# A nanobody against an XRE family transcriptional regulator

An arginine stands where a short loop enters a helix on this XRE family transcriptional regulator. The binding site takes in that loop, the helices on either side and a nearby, partly charged helical face. Every structure and binding outcome here is computed, and none has been measured.

Target sequence: MSNPIATARRAANLTQHQLATRVGVSRGAVAQWEMESGTRPDIDNAKILCEVLGLTLEQIFADQPGRAA

Starting nanobody: DVQLVESGGGLVQPGGSLRLSCAASGDISGIRLMGWYRQAPGKQRELVATITSRGVILYADSVKGRFTISRDNAKNTVYLQMNSLRPEDTAVYYCNARVLISEYRMRRYWGQGTLVTVSS

Structure prediction before any mutation:
């Protein structure tokens, strides 16, 4: 399974802690966003993620790979 | 606890400028994000601009290019420079801070609000 936030974070050479600090959330929130069964970021946090990681909102809220649409 | 004190609101003509300030005090070492929300009568409170402790800035589309958020770390104060003001910018502007409580928990603090009225 791939997670778009985890993938982009690793590509940017950031730890979960470093991403959390840049977004202004707890590390636990980032961990939850990267889990299959975890929470999704709210819209304001998602927009900050777009700024930090270069993702789109569509990428953040997309379904699992191979099941999009 | 964190206390937020806003200032700088007022009455201004369309096209005018205002600068809002929000000074944070108390247990400020845990602040990870500060910013501004606004609420017009009959509308929901909406994000205007935020800045994180690492300097990541987000603007609402409606204010991008007209408003600038900045931070003075020495004073623990954030500013919102509002230029080219329009009647639709009329609202109560609230300062907000997110404070890290633990590895898993954040808490939000709000100021009392400062009224901005844009009217000819």
């Amino acid at each position: 399974m791939s997670n778009p936030i985890a993938t982009a974070r690793r590509a940017a050479n950031l730890t979960q802690h470093q991403l959390a600090t840049r977004v202004g959330v707890s590390r636990g929130a980032v961990a939850q966003w990267e889990m299959e069964s975890g929470t999704r970021p709210d819209i304001d946090n998602a927009k900050i993620l777009c700024e930090v990681l270069g993702l789109t909102l569509e990428q953040i809220f997309a379904d699992q790979p191979g099941r999009a649409a | 606890d964190v206390q937020l004190v806003e200032s700088g609101g007022g009455l201004v003509q369309p096209g005018g400028s205002l600068r809002l300030s929000c000074a944070a005090s108390g247990d400020i070492s845990g602040i990870r994000l500060m910013g501004w929300y606004r609420q017009a009568p009959g509308k929901q409170r909406e994000l205007v601009a935020t800045i994180t402790s690492r300097g990541v800035i987000l603007y609402a589309d409606s204010v991008k290019g007209r408003f600038t958020i900045s931070r003075d770390n020495a004073k623990n104060t954030v500013y919102l420079q509002m230029n080219s003001l329009r009647p639709e910018d009329t609202a109560v502007y609230y300062c907000n801070a997110r404070v890290l409580i633990s590895e898993y928990r954040m808490r939000r603090y709000w100021g009392q609000g400062t009224l901005v009225t844009v009217s000819s």

Numbering is sequential along each chain and follows no antibody scheme. Each variant is built on the running best and compared with it. Mutations are always in the binder.

## CDR2 at the target's Arg22

With threonine 52 to valine and arginine 54 to glutamate, predicted affinity is lower. Thr52 hydrogen-bonds to the backbone of target Arg22, and Arg54 lies against target Thr21 and Arg22. The variant has no reliable pose, but valine lacks the hydroxyl for such a bond, which may contribute.

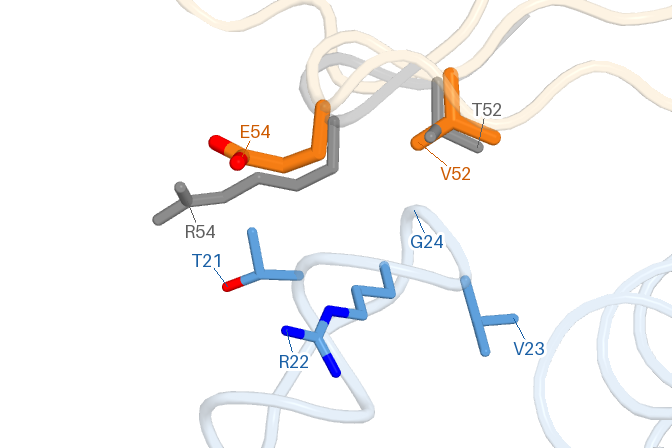
Threonine 52 to valine and arginine 54 to glutamate by target Thr21, Arg22 and Val23, with old side chains gray, new ones orange and target residues blue. The close-ups each come from a single predicted structure, whose polar contacts are dashed; the discussion ignores those that don't recur across predictions.

## CDR3 along the target loop

Predicted affinity rises with glutamate 103 to aspartate and tyrosine 104 to aspartate. The shorter Asp103 keeps the salt bridge to target Arg27 and the backbone bond to Gly28, while trading a bond to Ser26 for one to the Arg27 backbone. Asp104 only grazes target Gly28, where the tyrosine rested. Extra negative charge may suit the neighborhood of Arg27. Both mutations carry forward.

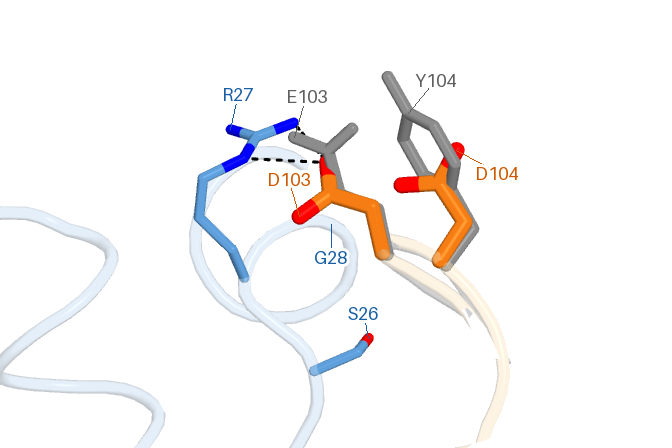
Glutamate 103 and tyrosine 104, each to aspartate, near target Ser26, Arg27 and Gly28.

Combining arginine 32 to asparagine, arginine 54 to alanine, leucine 100 to isoleucine and methionine 106 to glutamate is predicted to be beneficial. Glu106 keeps methionine's packing on target Val25 and Ser26 and adds hydrogen bonds to the serine and its backbone. Ile100 reaches target Val25 as well as Ser26, Asn32 bonds to the target's Thr21 backbone, and Ala54 still touches Arg22. All four are kept, though none is isolated.

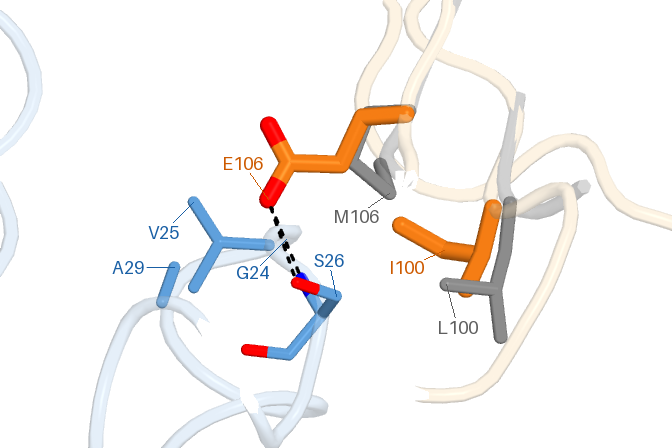
Methionine 106 to glutamate and leucine 100 to isoleucine beside target Val25 and Ser26.

Aspartate 104 to tyrosine, paired with arginine 105 to tyrosine, makes predicted affinity fall sharply. Tyr104 regains its contact with target Gly28, while Tyr105 has no lasting partner. Binder Asn32, Asp103 and Glu106 each lose a bond to the target backbone, although Asp103 finds another at Ser26. The rings may shift CDR3 out of position.

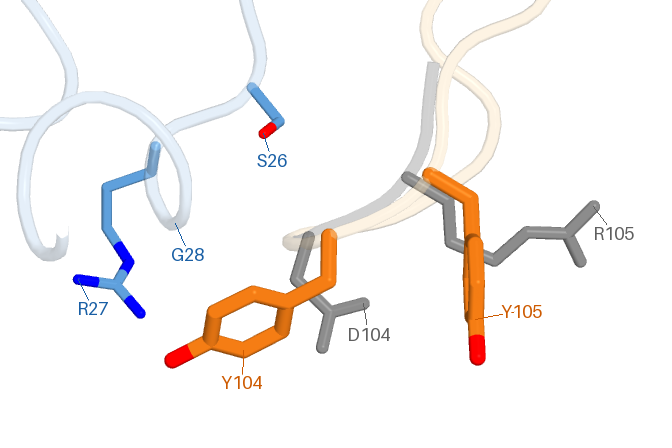
Aspartate 104 and arginine 105, each to tyrosine, near target Ser26, Arg27 and Gly28.

## The helical face and the loop together

Predicted binding is greatly reduced by leucine 58 to glutamine with isoleucine 100 to leucine. No dependable pose emerges. Leu100 was compatible with the starting complex, so suspicion falls on polar Gln58, which replaces a greasy contact with target Lys47 and Ile48.

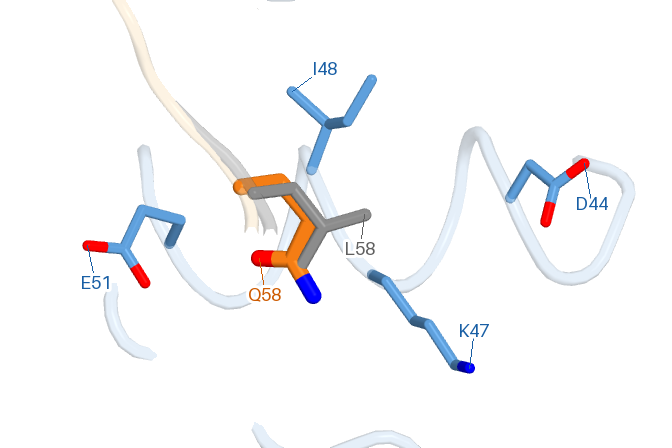
Leucine 58 to glutamine near target Lys47 and Ile48.

Leucine 33 to lysine plus glutamate 106 to leucine is predicted to be strongly deleterious, and the model cannot settle on a pose. Lysine would bring a charge near the nonpolar target Val23 and Ile48, which Leu33 brushes. Leu106 cannot reproduce glutamate's side-chain hydrogen bonding at target Ser26.

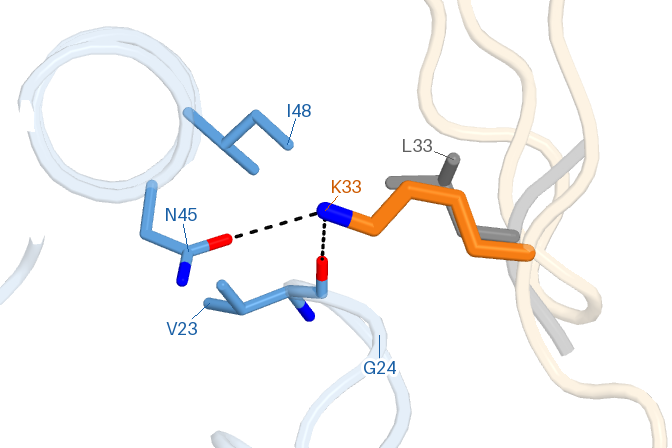
Leucine 33 to lysine near target Val23, Gly24 and Ile48.

For isoleucine 100 to histidine, serine 102 to threonine, aspartate 104 to glycine and arginine 105 to lysine, predicted affinity is much lower. The variant's placement is uncertain. Of the replaced residues, only Ile100 packs appreciably, on target Val25 and Ser26. Histidine may fit poorly there, or glycine may loosen CDR3.

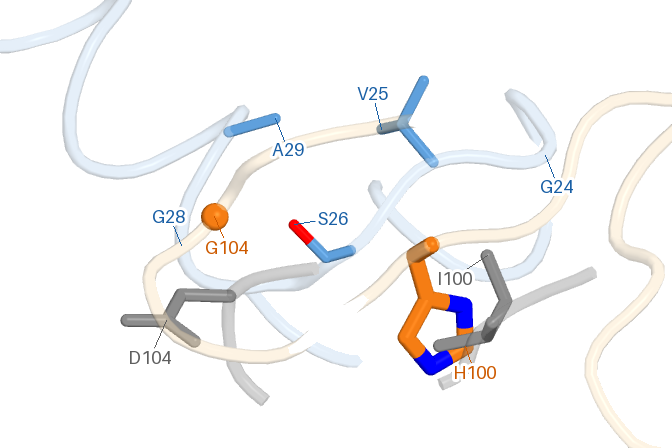
Isoleucine 100 to histidine and aspartate 104 to glycine near target Val25, Ser26 and Gly28.

The variant with asparagine 32 to arginine, threonine 52 to valine, serine 53 to asparagine and leucine 58 to tyrosine has far lower predicted affinity. Binder Val52 still touches target Arg22 but loses the backbone hydrogen bond and the Val23 contact. Arg32 gives up the bond to target Thr21, Asn53 makes no steady contact, and Glu106 loses a bond to target Ser26. Tyr58 preserves the packing on target Lys47 and Ile48, so the cost probably lies elsewhere.

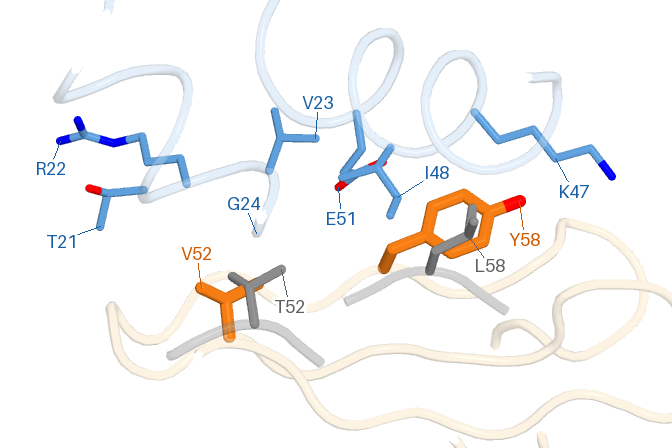
Threonine 52 to valine and leucine 58 to tyrosine near target Arg22, Val23, Lys47 and Ile48.

Predicted affinity drops steeply with serine 53 to histidine, valine 56 to glutamate, arginine 98 to aspartate and aspartate 103 to valine. No credible pose remains. Aspartate cannot replace Arg98 as a hydrogen-bond donor to the target's Gly24 backbone and Asn45, and Val103 cannot form the salt bridge with target Arg27. Glu56 also puts charge beside target Val52. Any of these could be responsible.

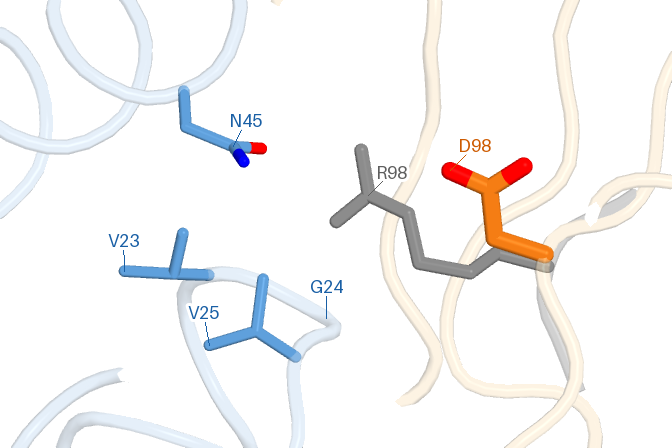
Arginine 98 to aspartate near target Gly24 and Asn45, with the variant laid onto the earlier pose.

Threonine 50 to tyrosine with arginine 108 to glycine leaves predicted binding much reduced and the pose unresolved. Thr50 just reaches target Ile48, where a ring may lack room, and glycine removes Arg108's salt bridge with target Asp42.

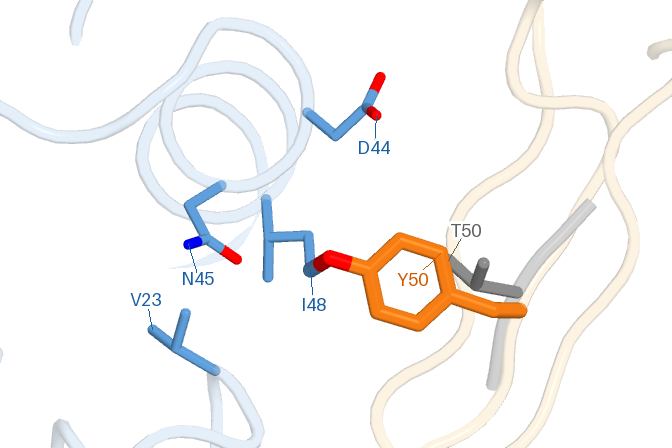
Threonine 50 to tyrosine near target Val23, Asn45 and Ile48.

With asparagine 32 to alanine and leucine 58 to tyrosine, predicted affinity is higher. Ala32 stays against target Gly24 without the bond to Thr21, so that bond appears dispensable. Tyr58 lies on target Lys47 and Glu51, whereas leucine lay on Lys47 and Ile48. A ring with a polar tip plausibly suits these long, charged side chains. The pair joins the running best.

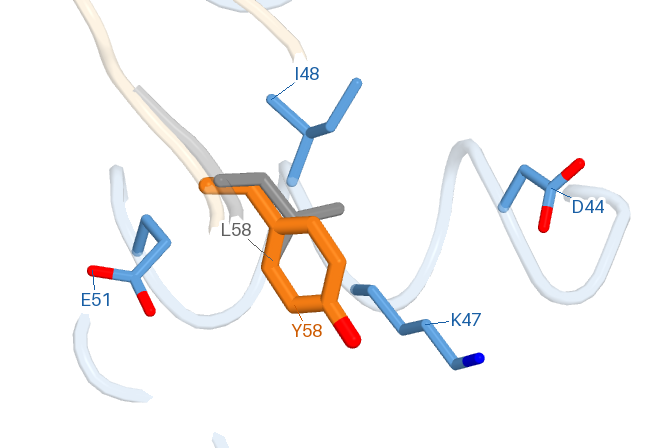
Leucine 58 to tyrosine beside target Lys47, Ile48 and Glu51.

## CDR2 and its neighbors across the site

Predicted binding is severely reduced when valine 56 to proline accompanies arginine 98 to methionine, and no pose can be trusted. Methionine cannot supply arginine's hydrogen bonds to target Gly24 and Asn45. Proline may also distort CDR2 where Val56 meets target Arg22 and Val52.

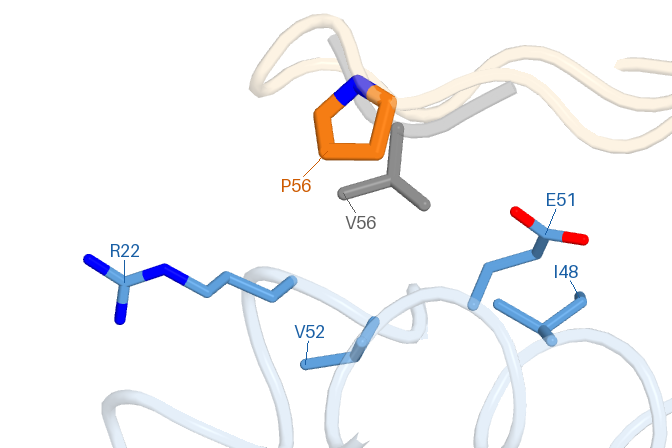
Valine 56 to proline near target Arg22 and Val52, with the variant laid onto the earlier pose.

Alanine 54 to glycine and arginine 105 to glycine together lower predicted affinity. Without the methyl group, position 54 hardly reaches target Thr21 and Arg22. Position 105 skims target Ser26 either way, but Asp103 exchanges its backbone bond to target Arg27 for one to Ser26. Lost packing and more flexible loops are both plausible causes.

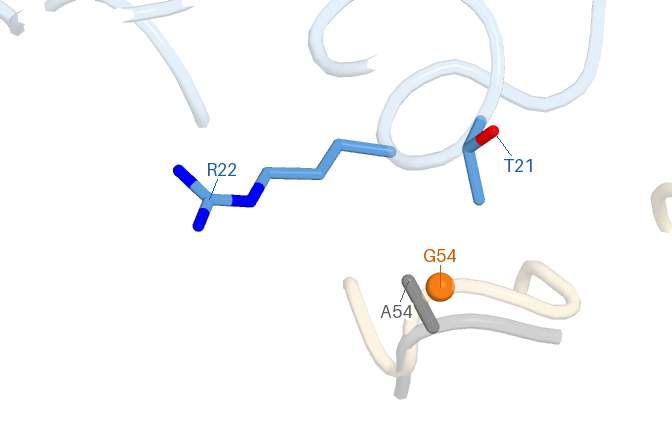
Alanine 54 to glycine beside target Thr21 and Arg22.

A variant carrying alanine 54 to leucine, tyrosine 58 to leucine, isoleucine 100 to aspartate and arginine 105 to histidine is predicted to be highly deleterious. It has no well-defined pose. Earlier designs accommodate Leu58 and a long side chain at 54, so a likelier cause is Asp100, which sets a charge against the nonpolar target Val25.

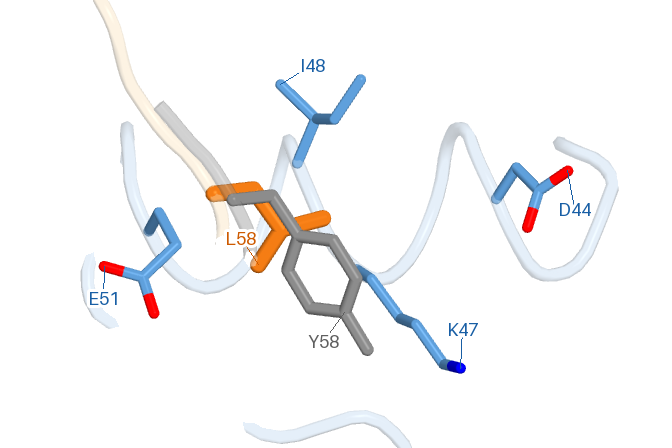
Tyrosine 58 to leucine near target Lys47, Ile48 and Glu51.

Predicted affinity falls a long way with leucine 33 to phenylalanine and threonine 52 to tyrosine. Phe33 packs more fully on target Val23, Gly24 and Ile48. Tyr52, however, moves to target Thr21 and abandons the bond to the Arg22 backbone, while framework Tyr37 loses its bond to target Asp44. The added bulk seems to cost more in hydrogen bonding than it returns in packing.

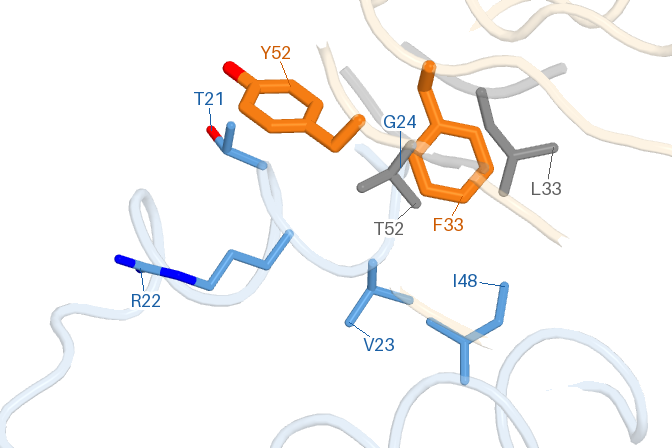
Leucine 33 to phenylalanine and threonine 52 to tyrosine near target Thr21, Arg22, Val23 and Ile48.

Isoleucine 57 to histidine with arginine 105 to threonine reduces predicted binding. Both positions remain peripheral, near target Glu51 and Ser26 respectively, so their own contacts explain little. Neighboring Tyr58 comes away from target Glu51, which suggests an indirect effect.

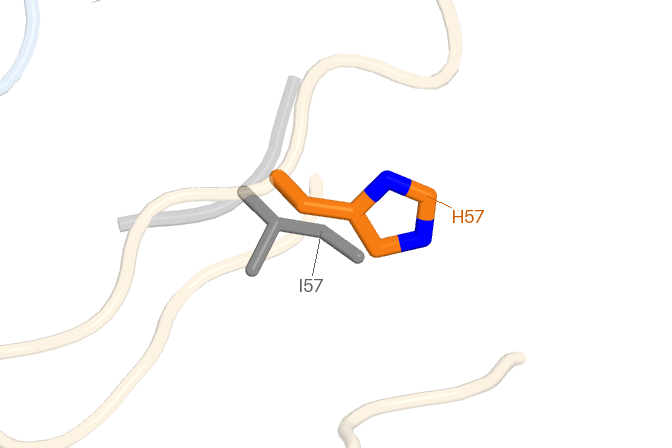
Isoleucine 57 to histidine, with no target residue near enough to draw.

After threonine 50 to tryptophan and arginine 98 to serine, predicted affinity is far lower. The nanobody adopts a different pose, with Trp50 on target Leu14, Gln18 and Arg22, and Ser98 only glancing off Gln18. Losing arginine's bonds to target Gly24 and Asn45 while crowding Ile48 probably disfavors the original fit.

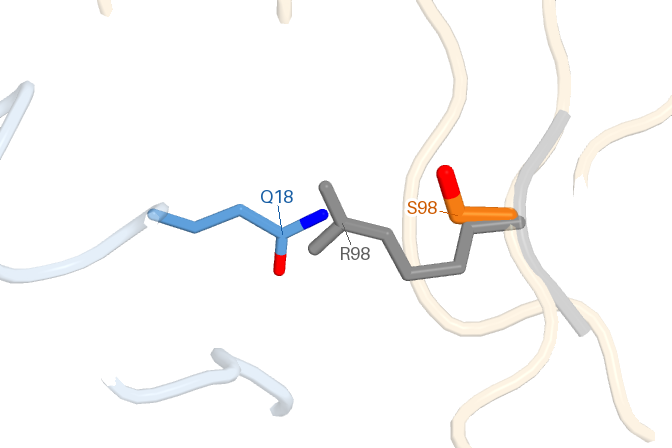
Arginine 98 to serine near target Gln18, with the old binder laid onto the new pose.

Valine 56 to leucine and isoleucine 57 to leucine cause a large fall in predicted affinity. Leu56 keeps contact with target Val52 but not Arg22, Leu57 drifts from target Glu51, and Arg98 no longer rests on target Val25. These modest shifts do not fully explain the loss, though both mutations remove beta branching that may shape CDR2.

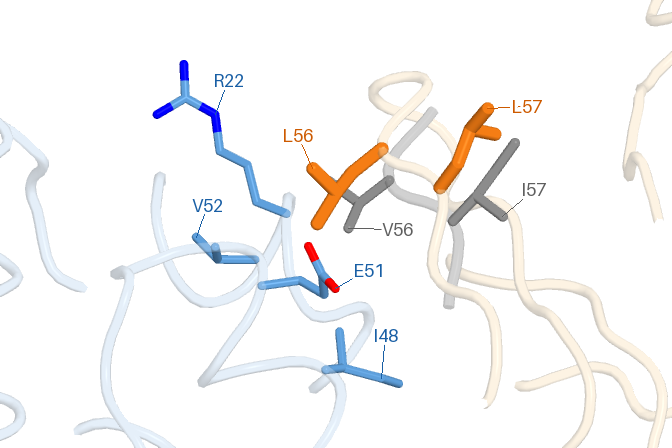
Valine 56 and isoleucine 57, each to leucine, near target Arg22, Glu51 and Val52.

## The whole interface

The overall best design differs from the start by Ala32, Ala54, Tyr58, Ile100, Asp103, Asp104 and Glu106. Its predicted affinity is much higher, and its interface is modelled with moderate confidence.

Final nanobody: DVQLVESGGGLVQPGGSLRLSCAASGDISGIALMGWYRQAPGKQRELVATITSAGVIYYADSVKGRFTISRDNAKNTVYLQMNSLRPEDTAVYYCNARVIISDDRERRYWGQGTLVTVSS

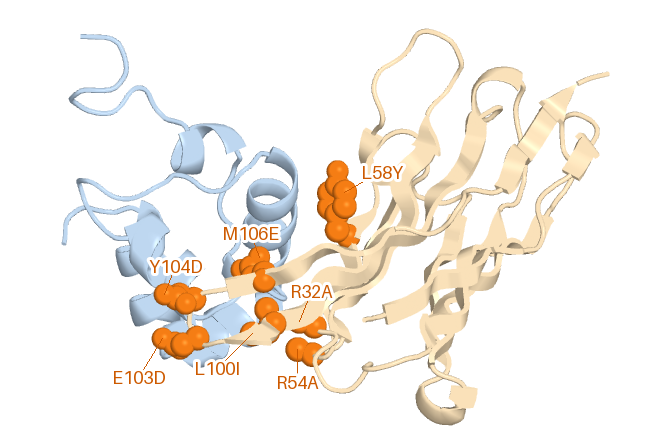
The final complex, with the target pale blue, the binder pale orange and side chains that differ from the start as orange spheres.

Because mutations come in groups, each position's role is an inference. The predictions favor a binder that hydrogen-bonds to the target's exposed backbone: a small hydroxyl side chain, Thr52, at target Arg22, and a long donor, Arg98, bridging target Gly24 and Asn45. They also favor acidic CDR3 residues, with Asp103 at target Arg27, Glu106 at target Ser26 and Asp104 alongside.

Around these bonds, the preferred packing is compact and nonpolar: Ala32 on target Gly24, Ala54 on Thr21 and Arg22, Val56 on Arg22 and Val52, and Ile100 on Val25 and Ser26. The helical face accepts a ring, Tyr58, across target Lys47 and Glu51, while framework Tyr37 and Leu47 meet target Asp44.

The predictions argue against replacing binder Thr52 or Arg98, putting large aromatics at 50 or 52, and introducing charge at 33, 56 or 100. Binder Ile57 and Arg105 also call for caution: they hardly touch the target, yet every variant that alters either has lower predicted affinity.